Designing an antibody against UPF0235 protein VR73_04485

On one edge of this target, a strand carries an arginine: a long, positively charged side chain that can pair with an acid or lie flat against a ring. Around it are greasy strand residues, and beyond it a polar loop. The target is UPF0235 protein VR73_04485, from Gammaproteobacteria, and the binder is an antibody Fv, a heavy-chain and a light-chain variable domain. The structures and outcomes below are all computed, not measured: likely, but unverified.

Target sequence: MYRASDTQTVSFVATDRGNLLLHCHIQPKASRDAIVGIHDGRLKVQVASPPLDGKANEQLIRFLAKTLGVAKSRVTLVRGHSSRFKTLLIDGLDRLPDDFPCQP
Starting design, heavy chain then light chain: VH: QVQLVQSGGGLVQPGGSLRVSCAASGFTFSDYFMDWVRQAPGKGFEWVGRSGSESLDYTTEYAASVRGRFTISRHTSEDLLYLELNTVKTEDTAVYFCARILILEGAGYMNGGVLDIWGQGTMVTVSS VL: DIQMTQSPSSVSASVGDRVIITCRASQGVFNFLAWYQQKPGRAPRLLIYDASNLQSGVPSRFSGRGSGTEFTLTINSLQPEDFATYYCQQDLRLPLTFGGGTKVEIK

Residues are numbered sequentially along each chain. The arginine is target Arg79. In the starting model, light-chain Asp91 forms a salt bridge with it and light-chain Phe32 rests against it. Next door, light-chain Phe30 fills a patch that includes target Ala14, Leu20, Leu21 and Leu89. The heavy chain reaches the target mostly through its third loop. Each round below tests swaps on the working design, the best found so far.

1. Problem: Does light-chain V29F strengthen how the binder holds onto the target? Solution: No, binding is predicted to get much weaker, so the working design keeps Val29. There, the backbone of Val29 hydrogen-bonds to target Asp16. With Phe29 the model finds no placement it trusts. Phenylalanine is far bulkier than valine, and may crowd this first light-chain loop.

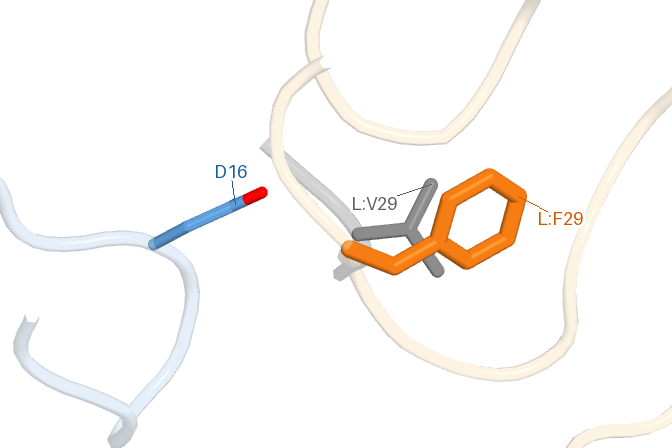
Light-chain V29F near target Asp16, with the old side chain in gray, the new one in orange and the target in blue. Only one of the repeated predictions is pictured each time, with dashes for its possible hydrogen bonds; the text goes by what most predictions agree on, which may be fewer bonds.

2. Problem: How does heavy-chain E105R with light-chain F30S/L92I look for binding? Solution: Poor; the model expects binding to deteriorate badly, and none of the three is kept. Glu105 had no steady contact to lose. Phe30 filled the patch around target Leu20, Leu21 and Leu89, and Leu92 also leaned on Leu89. Serine is small and polar, so an emptied patch may be part of the trouble, but the swaps came together and no reliable pose shows their separate effects.

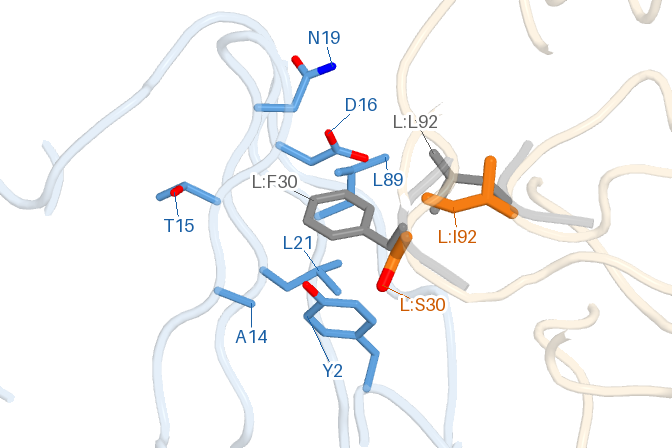
Light-chain F30S and L92I laid onto the earlier pose, near target Tyr2, Ala14, Asp16, Leu21 and Leu89.

3. Problem: Is it true that light-chain L92D would leave binding to the target unaffected? Solution: No, binding would drop a long way by the model's estimate, and Leu92 stays. It rests against target Leu89, one greasy side chain on another. Aspartate puts a negative charge there instead, which probably suits that neighbor poorly. The model offers no dependable pose for the variant.

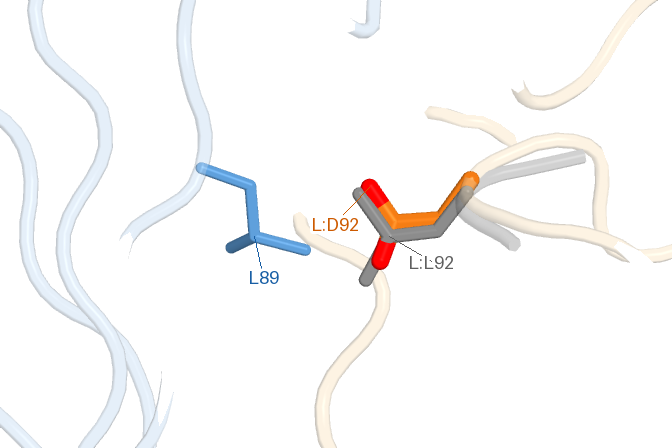
Light-chain L92D laid onto the earlier pose, beside target Leu89.

4. Problem: What's heavy-chain A107T likely to do to binding? Solution: Likely nothing much; predicted binding is about the same, and the working design keeps Ala107. The alanine, in the third heavy-chain loop, touches target Ala4. Threonine gives that up and only grazes target Gly80. One small contact replaces another, which may be why little changes.

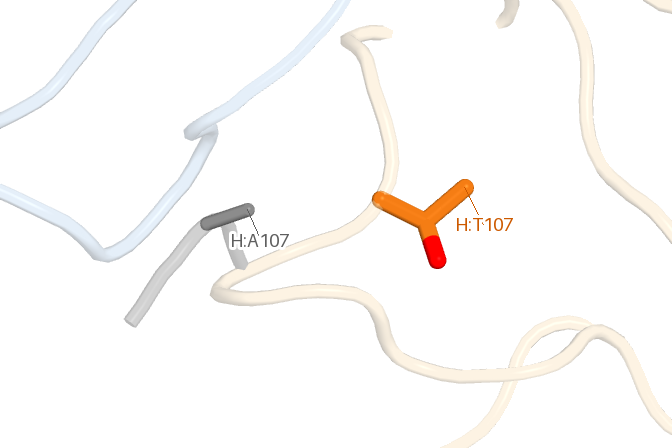
Heavy-chain A107T, with the old binder laid onto the new pose and no target residue close enough to draw.

5. Problem: Is light-chain N31D deleterious to binding of the target? Solution: No; it is predicted to be advantageous, and the swap joins the working design. Asn31 sat against target Tyr2, whereas Asp31 has no steady contact of its own. The whole pose shifts: Phe30 leaves Tyr2, Asp50 gives up its salt bridge with target Arg3, and the backbone of light-chain Gly68 gains a hydrogen bond to target Thr7. These contacts don't clearly explain the gain.

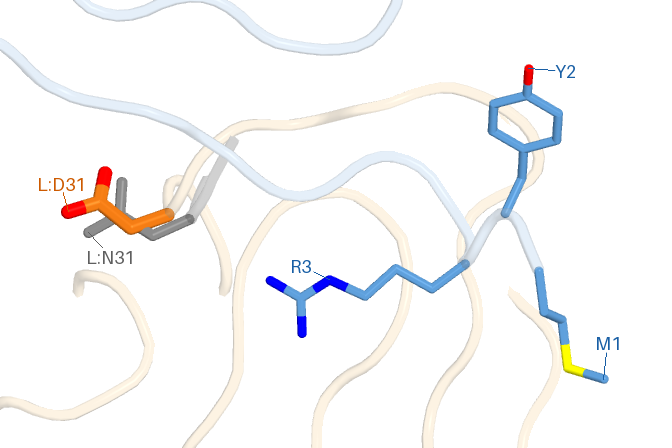
Light-chain N31D near target Met1, Tyr2 and Arg3.

6. Problem: Give me a call on heavy-chain M110S: keep, cut, or indifferent? Solution: Keep; binding is predicted to improve, and Ser110 enters the working design. Met110 had no steady contact with the target. With serine, the backbone at this position hydrogen-bonds to the backbone of target Gly80. The bond doesn't use the serine side chain, so the benefit may come from a smaller residue letting the loop settle closer.

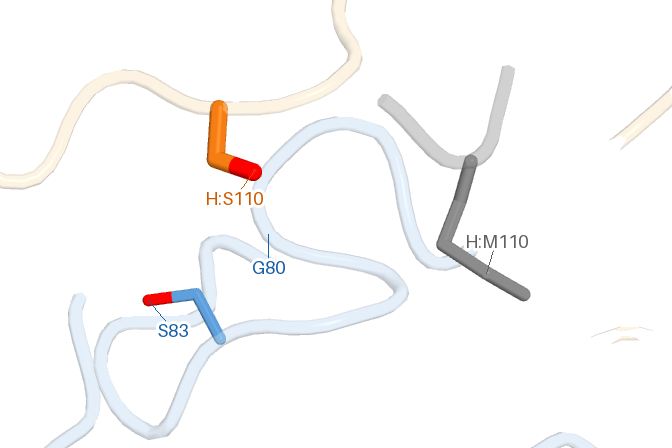
Heavy-chain M110S near target Gly80 and Ser83, with the old binder laid onto the new pose.

7. Problem: Does light-chain F30Q/D50Y/N53S strengthen how the binder holds onto the target? Solution: No, the model has binding much weaker, and all three are dropped. Phe30 still fills its patch in the working design, and Asp50 now forms a salt bridge with target Arg79. Asn53 makes no steady contact. Glutamine is polar where the phenylalanine ring was greasy, and tyrosine has no negative charge to offer the arginine. Either loss could hurt; this round can't separate them, and the variant has no trustworthy pose.

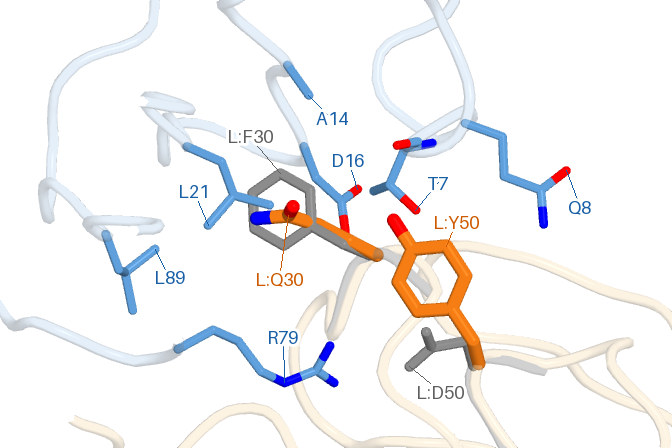
Light-chain F30Q and D50Y laid onto the earlier pose, near target Thr7, Ala14, Leu21, Arg79 and Leu89.

8. Problem: How does heavy-chain A107D look for binding? Solution: Poor; binding is expected to deteriorate sharply, and Ala107 stays. Alanine has no steady contact here, while Asp107 lies against target Arg79. That sounds attractive for opposite charges, but the pose shifts and heavy-chain Ser53 loses its hydrogen bond to target Ser82. The one lost bond seems too little to explain so large a drop.

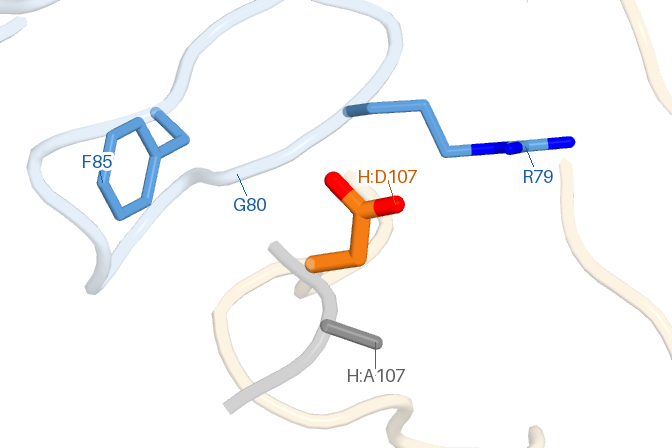
Heavy-chain A107D near target Arg79, Gly80 and Phe85, with the old binder laid onto the new pose.

9. Problem: Is it true that heavy-chain L56I/A107D/N111L would leave binding to the target unaffected? Solution: No, binding would rise in the model's view, and all three swaps are carried forward. Ile56 only grazes target Gly54 and Asn57, where Leu56 had rested on His81. Asp107 now hydrogen-bonds through its backbone to target Ser83 and sits against Phe85. Leu111 lies along Arg79, which Asn111 merely brushed. Heavy-chain Tyr109 also gains Phe85 and a hydrogen bond to Thr87, though Ser53 loses its bond to Ser82. A107D failed alone in the previous round, so its effect seems to depend on its partners, and no single swap can take the credit.

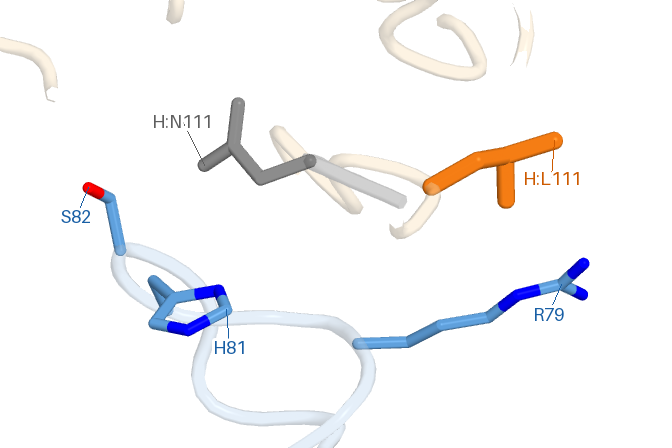
Heavy-chain N111L near target Arg79, His81 and Ser82.

10. Problem: What's light-chain G28S/F30L/D91Y likely to do to binding? Solution: Likely diminish it, and by a lot; the working design is unchanged. Gly28 brushes target Asp16 and Arg17, Phe30 fills the greasy patch, and Asp91 holds Arg79 by a salt bridge. Tyrosine at 91 would lack the charge for that bridge, a plausible cost. Still, the three swaps can't be told apart, and the model has no firm pose for them.

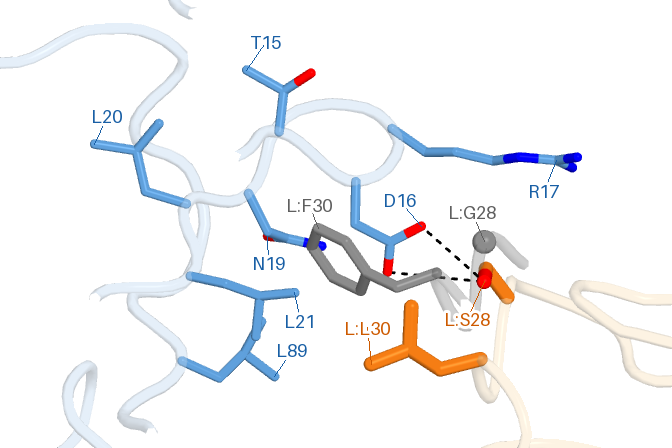
Light-chain G28S and F30L near target Asp16, Arg17, Leu20, Leu21 and Leu89.

11. Problem: Is heavy-chain Y109P deleterious to binding of the target? Solution: Yes, deleterious, with a large predicted loss, so Tyr109 stays. It lies against target Arg79, Gly80 and Phe85 and hydrogen-bonds to Thr87. Pro109 only skims Arg79. The pose shifts too, costing the hydrogen bonds that heavy-chain Ser55 makes to Gly54 and Ser82 and the one from Asp107 to Ser83. Proline has neither the aromatic ring nor the hydroxyl, which probably accounts for the contacts lost at this position.

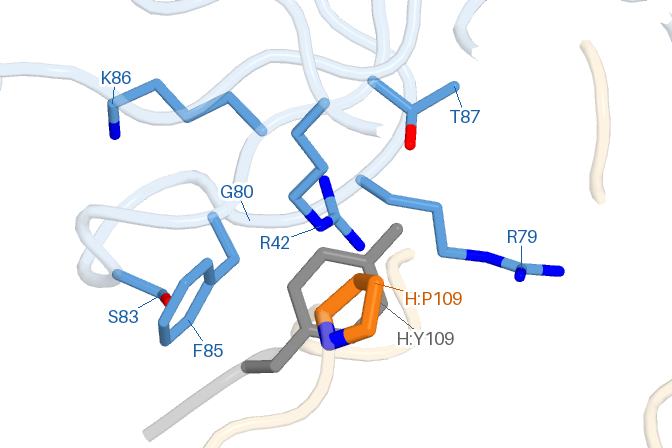
Heavy-chain Y109P near target Arg79, Gly80, Phe85 and Thr87.

12. Problem: Give me a call on light-chain R93L: keep, cut, or indifferent? Solution: Cut; binding is predicted to worsen greatly, and Arg93 stays. It rests on target Leu89 and forms a salt bridge with target Asp91. Leucine could still suit Leu89, but it has no charge to pair with the aspartate, a likely part of the loss. The variant's pose is too uncertain to read further.

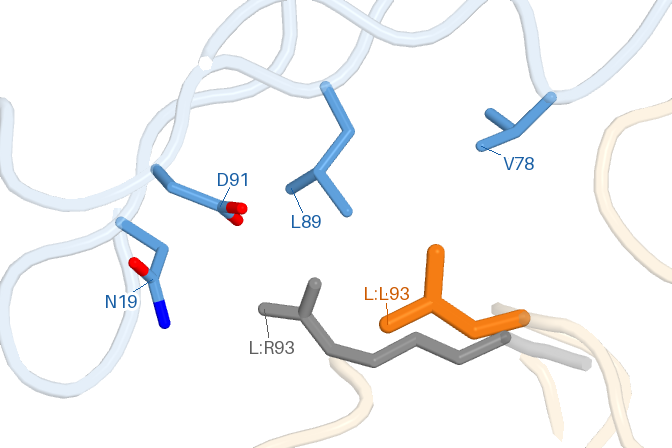
Light-chain R93L laid onto the earlier pose, near target Asn19, Val78, Leu89 and Asp91.

13. Problem: Does heavy-chain S55G with light-chain F30Y/F32Y strengthen how the binder holds onto the target? Solution: No, binding is modelled as far weaker, and the working design holds. Ser55 hydrogen-bonds to target Gly54 and Ser82, Phe30 fills its patch, and Phe32 covers Leu21, Val78 and Arg79. Both tyrosines keep a ring but add a polar hydroxyl, which may fit badly among greasy neighbors. Glycine, for its part, has no side chain to bond with Ser82. The round can't apportion the damage, and no pose is reliable.

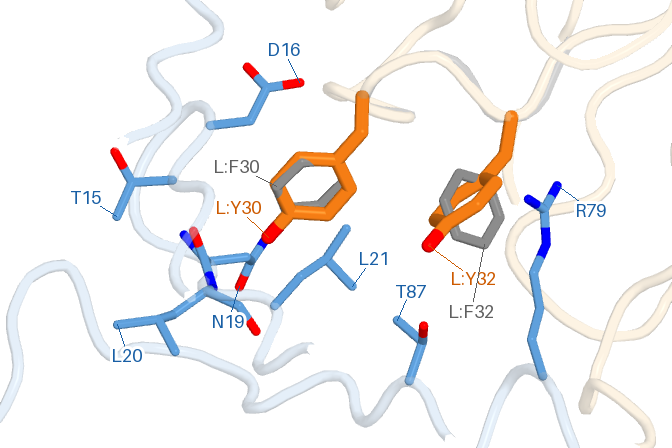
Light-chain F30Y and F32Y laid onto the earlier pose, near target Asp16, Leu20, Leu21 and Arg79.

14. Problem: How does light-chain D50Y look for binding? Solution: Poor; the model expects a steep decline, and Asp50 stays. Its salt bridge with target Arg79 gives way to Tyr50 simply lying against that arginine. Light-chain Asp31 picks up a salt bridge with Arg79, but Tyr109 loses Gly80 and its bond to Thr87, and Leu111 moves from Arg79 to His81. Losing the negative charge at position 50 is a likely contributor, one Asp31 apparently doesn't make good.

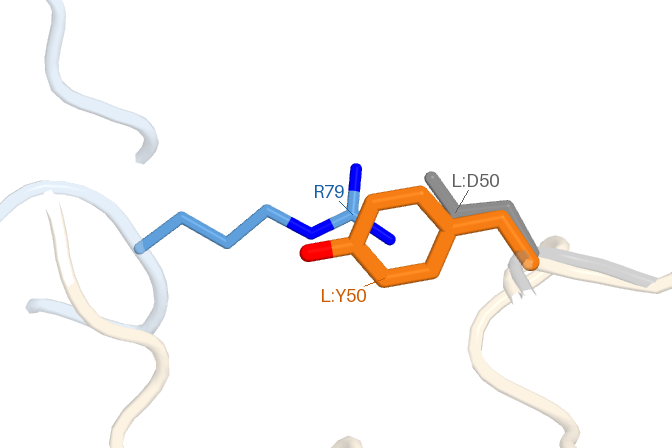
Light-chain D50Y beside target Arg79.

15. Problem: Is it true that light-chain G28N would leave binding to the target unaffected? Solution: No, binding would drop heavily by prediction, and Gly28 is retained. It makes only glancing contact with target Asp16 and Arg17. Asparagine adds a side chain where glycine has none, and may crowd this close approach. The model can't place the variant with any assurance.

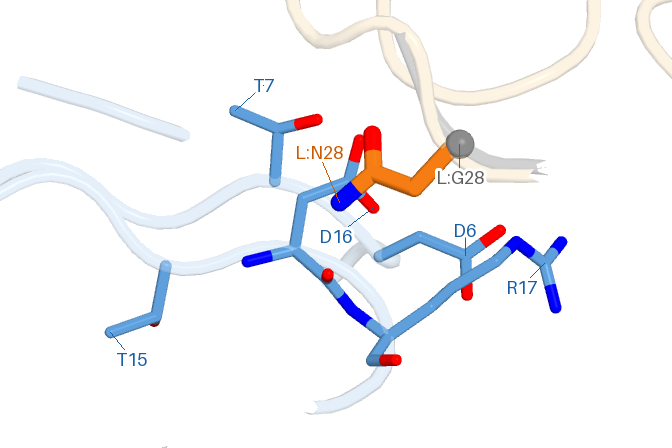
Light-chain G28N laid onto the earlier pose, near target Asp6, Thr7, Asp16 and Arg17.

16. Problem: What's heavy-chain L111E likely to do to binding? Solution: Likely diminish it severely, so Leu111 stays. Leucine lies along target Arg79. Glutamate, despite its opposite charge, ends up against Thr76 and Val78 instead. The pose shifts, and the hydrogen bonds from Ser55 to Gly54 and Ser82 and from Asp107 to Ser83 all go. A charged side chain is probably a poor match for greasy Val78.

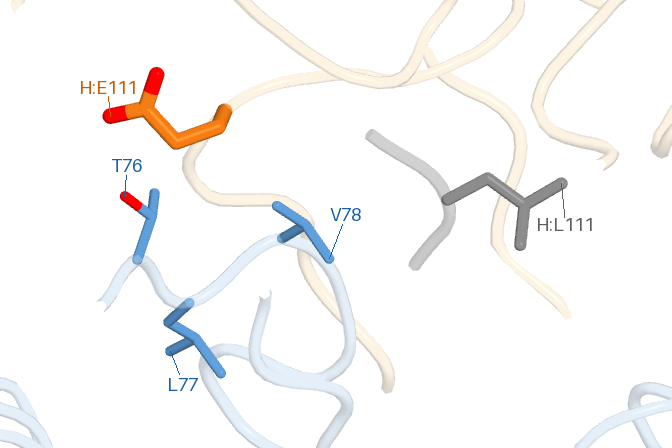
Heavy-chain L111E near target Thr76, Leu77 and Val78, with the old binder laid onto the new pose.

17. Problem: Is heavy-chain S53A/G108S with light-chain R93K deleterious to binding of the target? Solution: Yes, deleterious, with a large predicted drop, and the working design stands. Ser53 had brushed target Ser82, and Ala53 has no steady contact. Ser108 grazes Arg79 and Gly80 as well as Ser83, which Gly108 already touched. Lys93 keeps both the contact with Leu89 and the salt bridge with Asp91. The backbone bond from light-chain Gly68 to Thr7 is lost, but the contacts don't explain a fall this large.

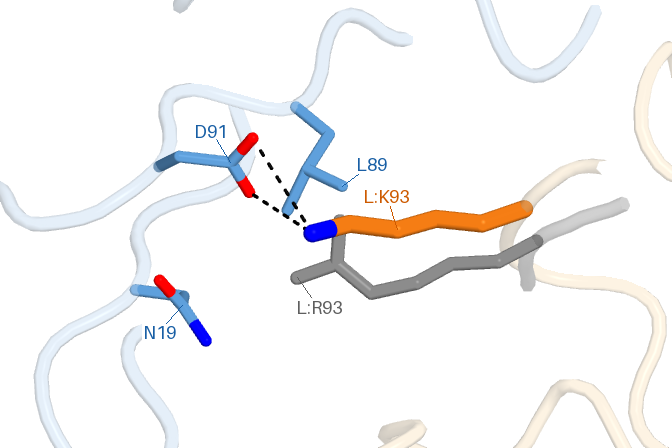
Light-chain R93K near target Asn19, Leu89 and Asp91.

The overall best is the design from round 9, which carries light-chain N31D and heavy-chain L56I/A107D/M110S/N111L. It is predicted to bind far better than the start, with a confidently modelled interface.

Best design, heavy chain then light chain: VH: QVQLVQSGGGLVQPGGSLRVSCAASGFTFSDYFMDWVRQAPGKGFEWVGRSGSESIDYTTEYAASVRGRFTISRHTSEDLLYLELNTVKTEDTAVYFCARILILEGDGYSLGGVLDIWGQGTMVTVSS VL: DIQMTQSPSSVSASVGDRVIITCRASQGVFDFLAWYQQKPGRAPRLLIYDASNLQSGVPSRFSGRGSGTEFTLTINSLQPEDFATYYCQQDLRLPLTFGGGTKVEIK

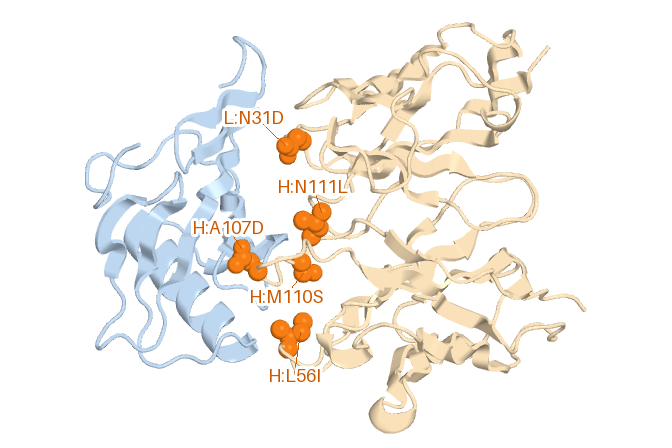
The whole final complex, with the target in pale blue, the binder in pale orange and the side chains that differ from the start as orange spheres.

What this target wants from a binder

The predictions favor a light chain that pairs a greasy core with well-placed charges. Position 30 appears to want phenylalanine: serine, glutamine, leucine and tyrosine all came with large losses, though always alongside other swaps. Position 92 favors a greasy side chain against target Leu89, and aspartate alone was costly. Position 50 wants a negative charge for Arg79. Asp91 plays a similar role, but was only tested in company. Arg93 answers target Asp91; losing its charge looks harmful, and even lysine appeared in a losing combination. Positions 28 and 29 seem to favor their original small residues, and Asp31 is favored over asparagine for reasons the contacts leave open.

On the heavy chain, the third loop carries most of the interface. Tyr109 offers a ring and a hydroxyl, and proline there is best avoided. Ser110 is favored over methionine. Leu111 suits Arg79 better than glutamate does, while its advantage over asparagine was seen only in combination. Asp107 is favored only with its partners, since alone it hurt. In the second loop, Ser55 is worth keeping for its bonds to Gly54 and Ser82, though its one replacement was never tested alone.

The wider lesson is that an opposite charge near Arg79 isn't enough. By these predictions, acids help at some positions and hurt at others, so each one needs testing in the design that will carry it.